User: The target is a phosphotyrosine protein phosphatase I domain-containing protein from Methanogenium: MKQDILFVCNHNAGRSQMAEAYMNTRYGERYAAFSAGNYPSASMSEYTIRVMEEAGIVMTGHSPKPLTSFMGRQFDTIARLCDCSGTCPVLPPARRVIDHPFPDPSEFVGSDGDIMAGFRHVRDLVFAWVDEIFGVAAGVRITWQRPEGPMPPAILCSDTGRQLQDVIHDICLQLTNRGIPCTIAEEDGPLQLSFNGVPFEEIVPIYIPKSCSMCGSCDGSEGECAGGRRYEGIPESVVRLAGMRAAGLK

The starting design is a 90-residue minibinder: MSIAEELRRIRSVEEAIEFLDKIYEEYGEDEEKKKEIIEIIKEVLEESKNPFLKKIYARIFKAFLAWVNAESPEEFEFLKDFYKLVLERD

This is the structural model for those sequences.
Amino acid sequence: MKQDILFVCNHNAGRSQMAEAYMNTRYGERYAAFSAGNYPSASMSEYTIRVMEEAGIVMTGHSPKPLTSFMGRQFDTIARLCDCSGTCPVLPPARRVIDHPFPDPSEFVGSDGDIMAGFRHVRDLVFAWVDEIFGVAAGVRITWQRPEGPMPPAILCSDTGRQLQDVIHDICLQLTNRGIPCTIAEEDGPLQLSFNGVPFEEIVPIYIPKSCSMCGSCDGSEGECAGGRRYEGIPESVVRLAGMRAAGLK
Amino acid sequence: MSIAEELRRIRSVEEAIEFLDKIYEEYGEDEEKKKEIIEIIKEVLEESKNPFLKKIYARIFKAFLAWVNAESPEEFEFLKDFYKLVLERD
């Protein structure tokens, strides 16, 4: 079935409305897109309507909406298109959250033509980004950050004992054999494994038993075992499941 | 026989695979029962004093914990086949 995507900006009168309308127009066979605002405006920006109509997209029926309109729903992706430095409102449930701020077109000043050029610029940035992230040619890009050093120690999967590098290559080979493009990028840094920019722990959220015996005793260390911890080590089974989900193999 | 009693009778990797096959077949789509079973496996693991059996129970527990996250028939079939293959080779 279609994936549900929520685009969020502050006023829901520009950037998030552009993304919603474009997503539904271009990618509506694969996605159902919605939008909301942290602090929605009373009405759509006239400039948003005009630049979207230049692109052949009619904005009839679009209006600013608050995030609270969506709290009873679950989304596959929520994308925040504005910088909410400071206090960010609570989001509805989502399988992943993307932060990709765009320039605020309402801050552009000048003549009507100057403001239109600013809105047109932001529209083009939003369209290009939506195409890049949600386009049909997207495969799976596995990003593996490893501890720094000339010969970092082998990282063994916690459930099987296989080397993580071998598991990553196996996943990529399996996807390629199924006709799904796959690449692996290795980087220096704290240990992290991501699929298309999303950490595997967010793709496959952990179920945590009331008492965690997998890591030994959990008394006195509630933050380590009680809901605030990610997987103990890196389980091969979970990594492979994350790869399937990132590839859309549901 | 209860699930805990069946688990306590396991003495080998082959029997662990048979146990997982039975549980996957019988309770594969019962989310409430899956959560109950995970707690049972944990209890048996914690009470065991035999190091060999604790290792088997720990592997069953880790396999089952990952399986609880299956959201589709394809994911379920993958996890079932994956753990059988891994348990047999290790």

Where do they meet?

Expert: Binder helices 3 and 4 lie against the target loop around Tyr207 and Pro209, while helix 5 covers the target helix spanning Glu236 to Arg245. Every structure and binding outcome here comes from computation, not experiment. All residues discussed with numbers above 90 are the target's; the rest are the binder's.

User: The first trial puts leucine in place of Ala70, a loop residue grazing Arg245, and aspartate in place of Tyr83, which has no lasting target contact. Is that a downgrade?

Expert: Yes, a predicted downgrade. No reliable bound structure emerges, and the sparse original contacts don't explain why.

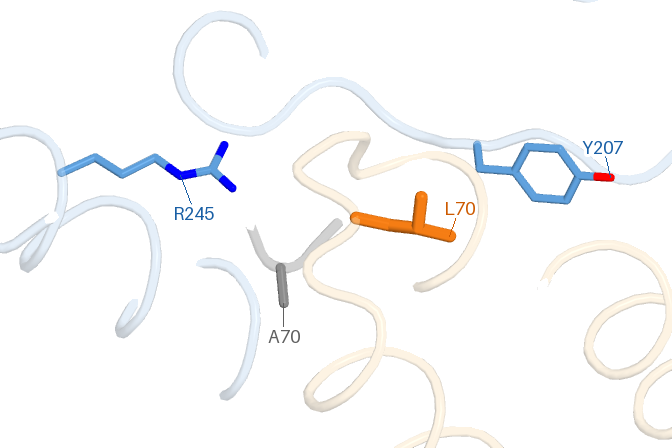
Leucine in place of Ala70, overlaid on the earlier pose near Tyr207 and Arg245, with the old side chain gray, the new orange and target residues blue. Here and below, any dashes link polar atoms that lie close in one sampled model; the text follows the consensus of the predictions, so the two can differ.

User: Next come valine in place of Leu65, which touches Tyr207, Pro209 and Met214; proline in place of Glu74 and aspartate in place of Glu75, salt-bridged to Arg178 and Arg245 respectively; and tyrosine in place of Phe82, which rests against Thr160, Glu236, Ser237 and Arg240. Does affinity improve?

Expert: No, predicted affinity drops, and the binder's placement is uncertain. Proline may disturb helix 5, and the shorter side chains may miss their partners.

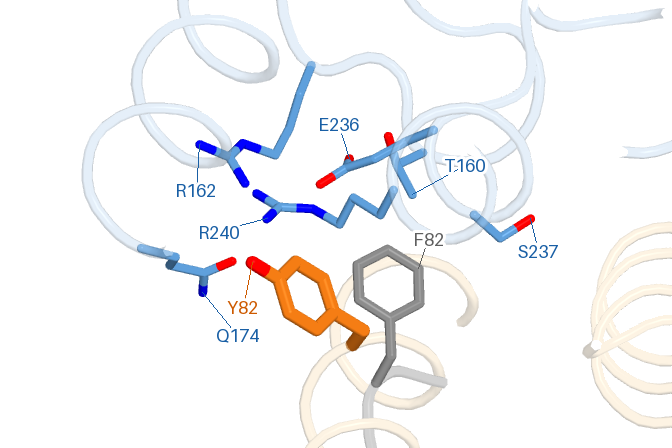
Tyrosine in place of Phe82, overlaid near Thr160, Glu236 and Arg240.

User: Is leucine in place of Phe61, which contacts Pro209 and Met214 from helix 4, plus arginine in place of Phe82, bad news?

Expert: Yes, modelled binding suffers, with no dependable pose. Arginine could be repelled by Arg240, while leucine offers less packing surface.

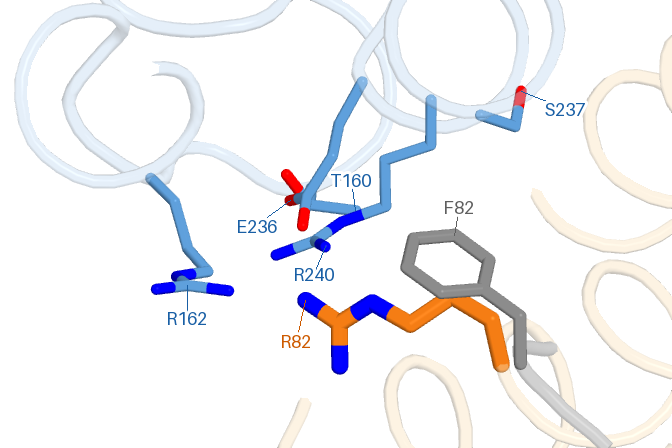
Arginine in place of Phe82, overlaid near Arg162, Glu236 and Arg240.

User: Take valine in place of Ala66, which brushes Ser237 and Val238, and asparagine in place of Glu71, a loop residue salt-bridged to Arg245. Are they tolerated?

Expert: No, computed affinity falls, and the new contacts are unclear. Valine may crowd the target helix, and neutral asparagine cannot keep the salt bridge.

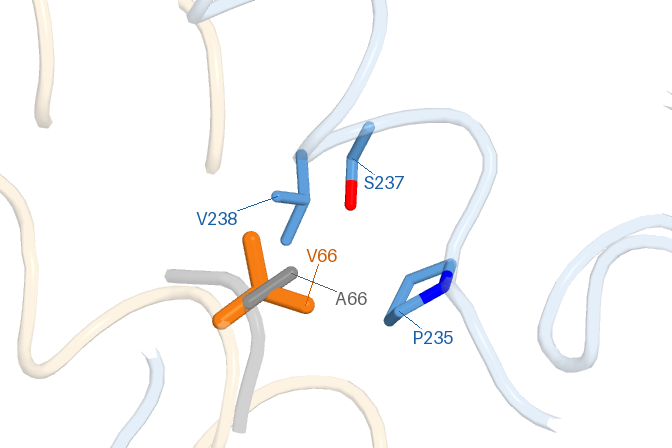
Valine in place of Ala66, beside Pro235, Ser237 and Val238.

User: Consider tyrosine in place of Leu45, histidine in place of Glu46, arginine in place of Tyr83 and asparagine in place of Asp90. Only Glu46 reaches the target, skimming Ser211. A downgrade?

Expert: Yes, it is predicted to bind worse, without a settled pose. These peripheral positions suggest no clear cause.

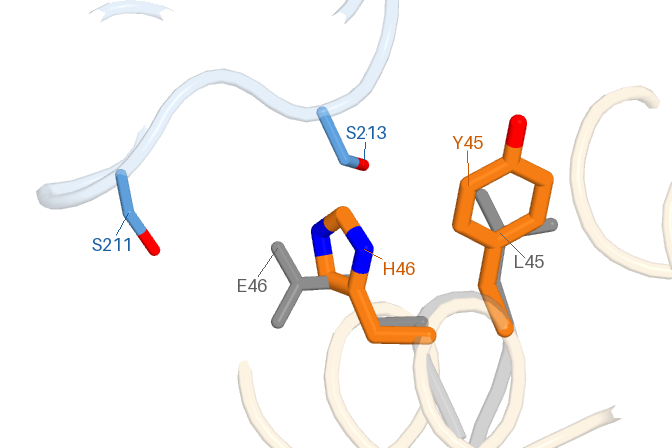
Tyrosine in place of Leu45 and histidine in place of Glu46, overlaid near Ser211 and Ser213.

User: Asn69, in helix 4, hydrogen-bonds to Pro205's backbone and, through its own backbone, to Arg245. Does tryptophan in place of Asn69, with tyrosine in place of Phe82, improve affinity?

Expert: No, expected affinity drops, and no convincing complex forms. Tryptophan may be too bulky between the target's loop and helix.

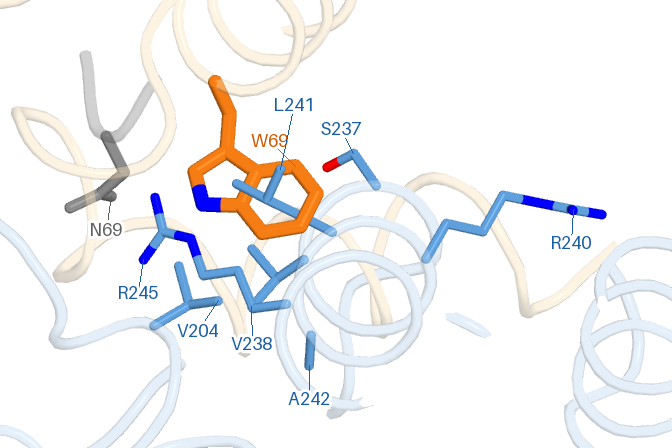
Tryptophan in place of Asn69, overlaid near Val204, Leu241 and Arg245.

User: At those same positions, is glutamine in place of Asn69, with methionine in place of Phe82, bad news?

Expert: No, predicted binding rises, and this becomes the working design. Gln69 keeps both hydrogen bonds, adds one to Tyr231 and lies against Val204 and Tyr207. Met82 retains Glu236, Ser237 and Arg240. Elsewhere, Val86 meets Asp159 and Arg89 bonds to Ser158's backbone, though Glu75 loses its packing against Arg245. Glutamine's reach and methionine's flexibility may both help.

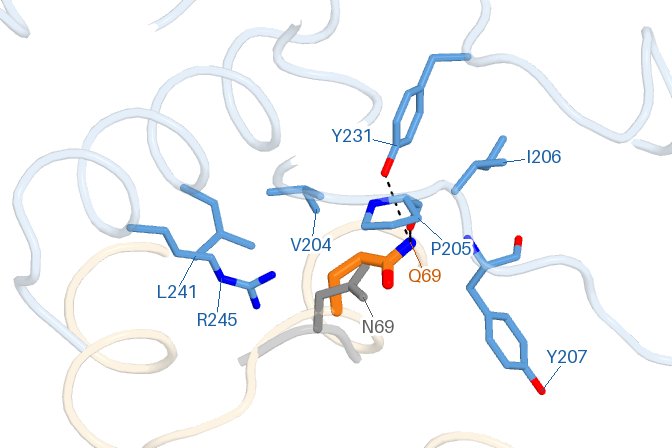
Glutamine in place of Asn69, among Val204, Pro205, Tyr207 and Tyr231.

User: Does that design tolerate histidine in place of Leu45, off the interface, and histidine in place of Met82, against the target helix?

Expert: No, much predicted affinity is lost, along with any trustworthy pose. A polar ring may suit position 82 less than a pliable, nonpolar chain.

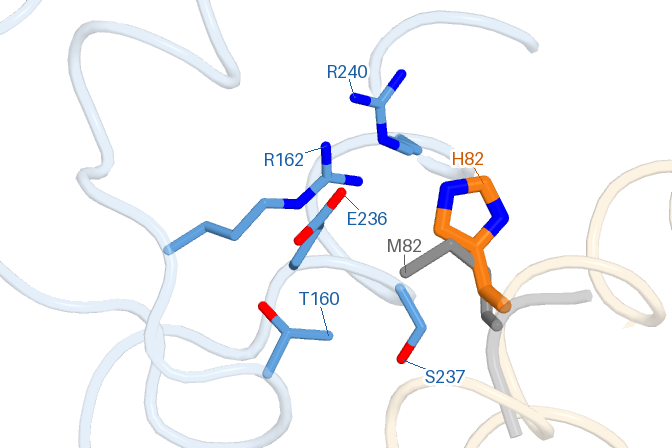
Histidine in place of Met82, near Glu236, Ser237 and Arg240.

User: Glu39, in helix 3, now touches Pro209 and hydrogen-bonds to Ser211 and the backbone of Lys210 and Ser211. Is aspartate in place of Glu39, with glutamine in place of Met82, a downgrade?

Expert: Yes, a large predicted downgrade, leaving the geometry unresolved. Aspartate may fall short of those bonds, and glutamine makes a packing position polar.

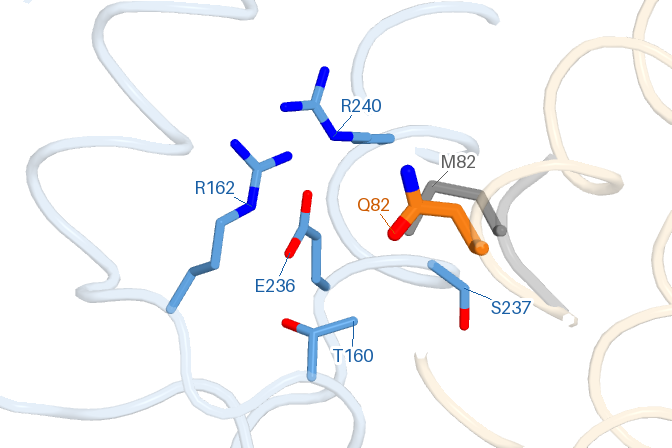
Glutamine in place of Met82, near Glu236, Ser237 and Arg240.

User: What about methionine in place of Gln69, the partner of Pro205 and Tyr231, and tryptophan in place of Ser72, a loop residue just reaching Lys250? Does affinity improve?

Expert: No, computed affinity drops steeply, with no credible pose. Methionine cannot replace glutamine's side-chain hydrogen bonds, which probably matters, though tryptophan's bulk could too.

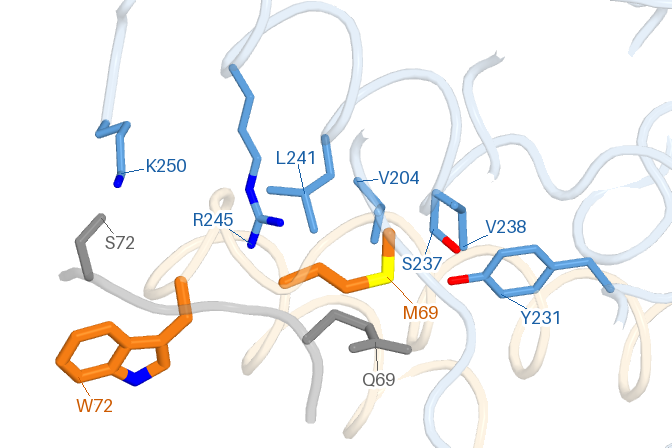
Methionine in place of Gln69 and tryptophan in place of Ser72, overlaid near Tyr231, Arg245 and Lys250.

User: Another trial has leucine in place of Ile38, which touches Tyr207; arginine in place of Lys62 and serine in place of Glu75, salt-bridged to Glu232 and Arg245 respectively; and glutamate in place of Arg89, which contacts Ser158, Thr160 and Gly161. Bad news?

Expert: Yes, modelled binding suffers badly, and contacts can't be assigned. Possible causes include serine forfeiting a salt bridge and glutamate bringing negative charge near Asp159.

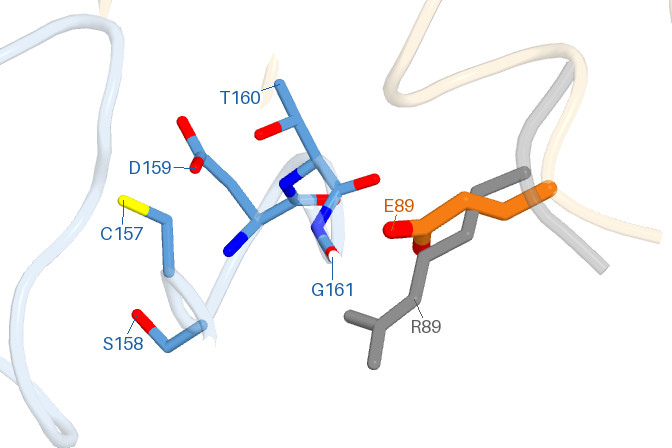
Glutamate in place of Arg89, overlaid near Ser158, Asp159 and Thr160.

User: Now take glutamine in place of Glu39 and alanine in place of Lys42, both against Pro209 and Ser211; valine in place of Glu74, now against Met244 and Lys250; and tyrosine in place of Glu75, against Leu241 and Arg245. Are they tolerated?

Expert: No, expected affinity falls sharply, without a clear binding mode. Removing acids near Arg245 and Lys250 may contribute, but no edit is isolated.

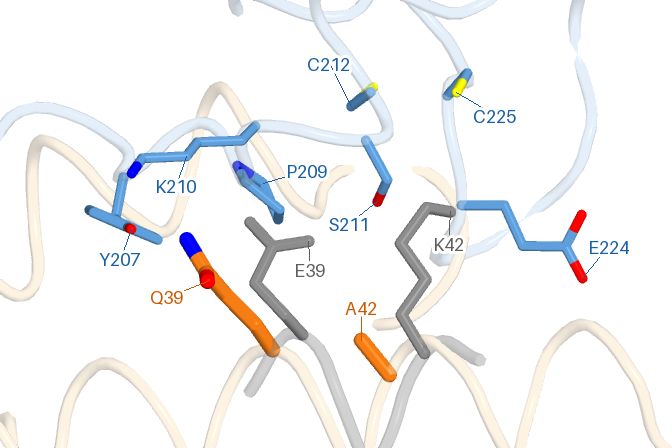
Glutamine in place of Glu39 and alanine in place of Lys42, overlaid near Pro209, Lys210 and Ser211.

User: In helix 4, is glutamine in place of Lys62, Glu232's partner, with threonine in place of Val68, which leans on Tyr207, a downgrade?

Expert: Yes, a predicted downgrade. Gln62 touches Asp159 without the salt bridge, and Thr68 only grazes Tyr207. Gln69 loses Tyr207 and Glu39 its packing against Lys210, although Ile38 gains Pro209 and Lys42 bonds to Ser211's backbone. Lost charge pairing and looser packing probably outweigh those gains.

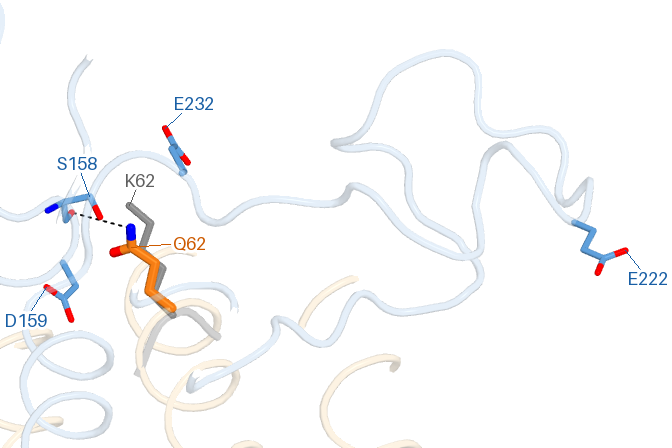
Glutamine in place of Lys62, near Asp159 and Glu232.

User: Consider aspartate in place of Ile38, methionine in place of Glu39 and lysine in place of Gln69, all contacting the Tyr207 loop, plus methionine in place of Arg89, Ser158's partner. Does affinity improve?

Expert: No, predicted affinity drops greatly, and the binder isn't reliably placed. Several hydrogen bonds are probably lost, and Arg245 may repel Lys69.

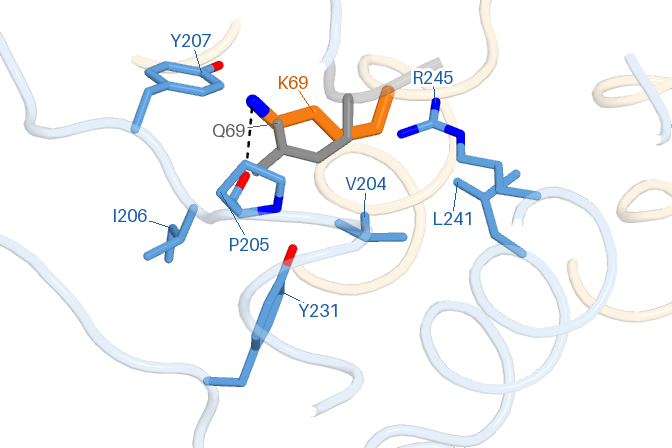
Lysine in place of Gln69, near Pro205, Tyr231 and Arg245.

User: Is leucine in place of Lys42, which touches Pro209 and Ser211, with tyrosine in place of Phe61, also on Pro209, bad news?

Expert: No, modelled binding rises, and both edits join the working design. Leu42 keeps Pro209 and adds Ala226, while Tyr61 shifts to Gly227. Leucine plausibly suits those nonpolar neighbors, though either edit could drive the gain.

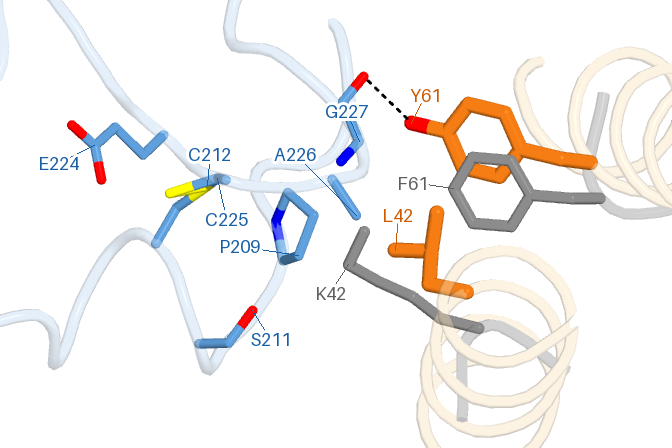
Leucine in place of Lys42 and tyrosine in place of Phe61, near Pro209, Ala226 and Gly227.

User: Take lysine in place of Glu31, glycine in place of Ile38, leucine in place of Phe76 and arginine in place of Tyr83. Only Ile38 has a consistent partner, Tyr207. Are they tolerated?

Expert: Yes, predicted affinity even improves, so all four are kept. None of the new residues steadily touches the target. Instead Phe64 meets Tyr207, Phe78 meets Leu241 and Leu85 meets Thr160, while Met82 leaves Arg240. The helices may settle differently, but the edited residues' own contacts don't explain the gain.

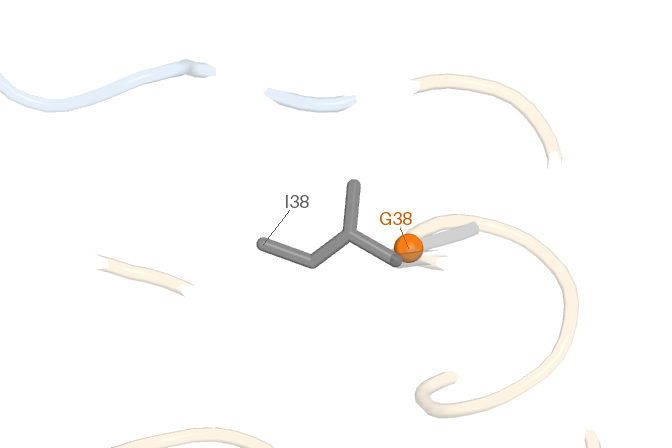
Glycine in place of Ile38, with the old binder overlaid on the new pose and no target residue close enough to draw.

User: Which design is best overall?

Expert: The one carrying Lys31, Gly38, Leu42, Tyr61, Gln69, Leu76, Met82 and Arg83, predicted to bind far better than the start, with a confidently modelled interface: MSIAEELRRIRSVEEAIEFLDKIYEEYGEDKEKKKEIGEIILEVLEESKNPFLKKIYARIYKAFLAWVQAESPEELEFLKDMRKLVLERD

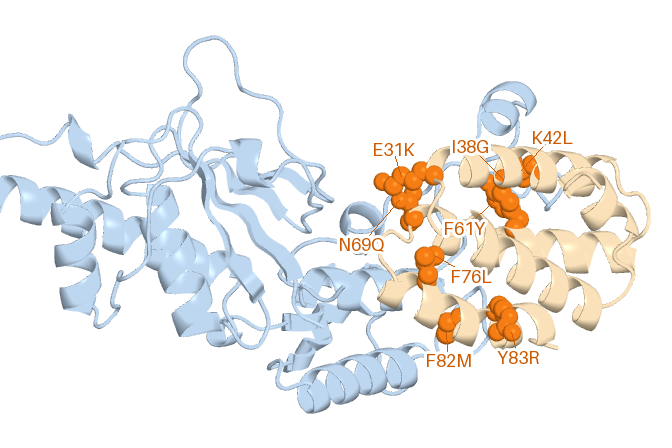
The final complex, with the target pale blue, the binder pale orange and changed side chains as orange spheres.

User: What does this target want from a binder?

Expert: Along the target's Tyr207 loop, the predictions favor long hydrogen-bonding side chains, Glu39 toward Lys210 and Ser211 and Gln69 toward Pro205, surrounded by nonpolar packing from Leu42, Phe64, Leu65 and Val68. Against the target helix, they favor hydrophobic Phe78 and flexible Met82. Complementary charges pair Lys62 with Glu232, Glu74 with Arg178 and Glu75 with Arg245, while Leu85, Val86 and Arg89 cover the loop from Ser158 to Gly161.

They disfavor designs that replace Glu39, give up those salt bridges, put bulky, nonpolar or positive side chains at 69, or make 68 or 82 more polar. Because every trial combines edits, each single-position preference remains an inference.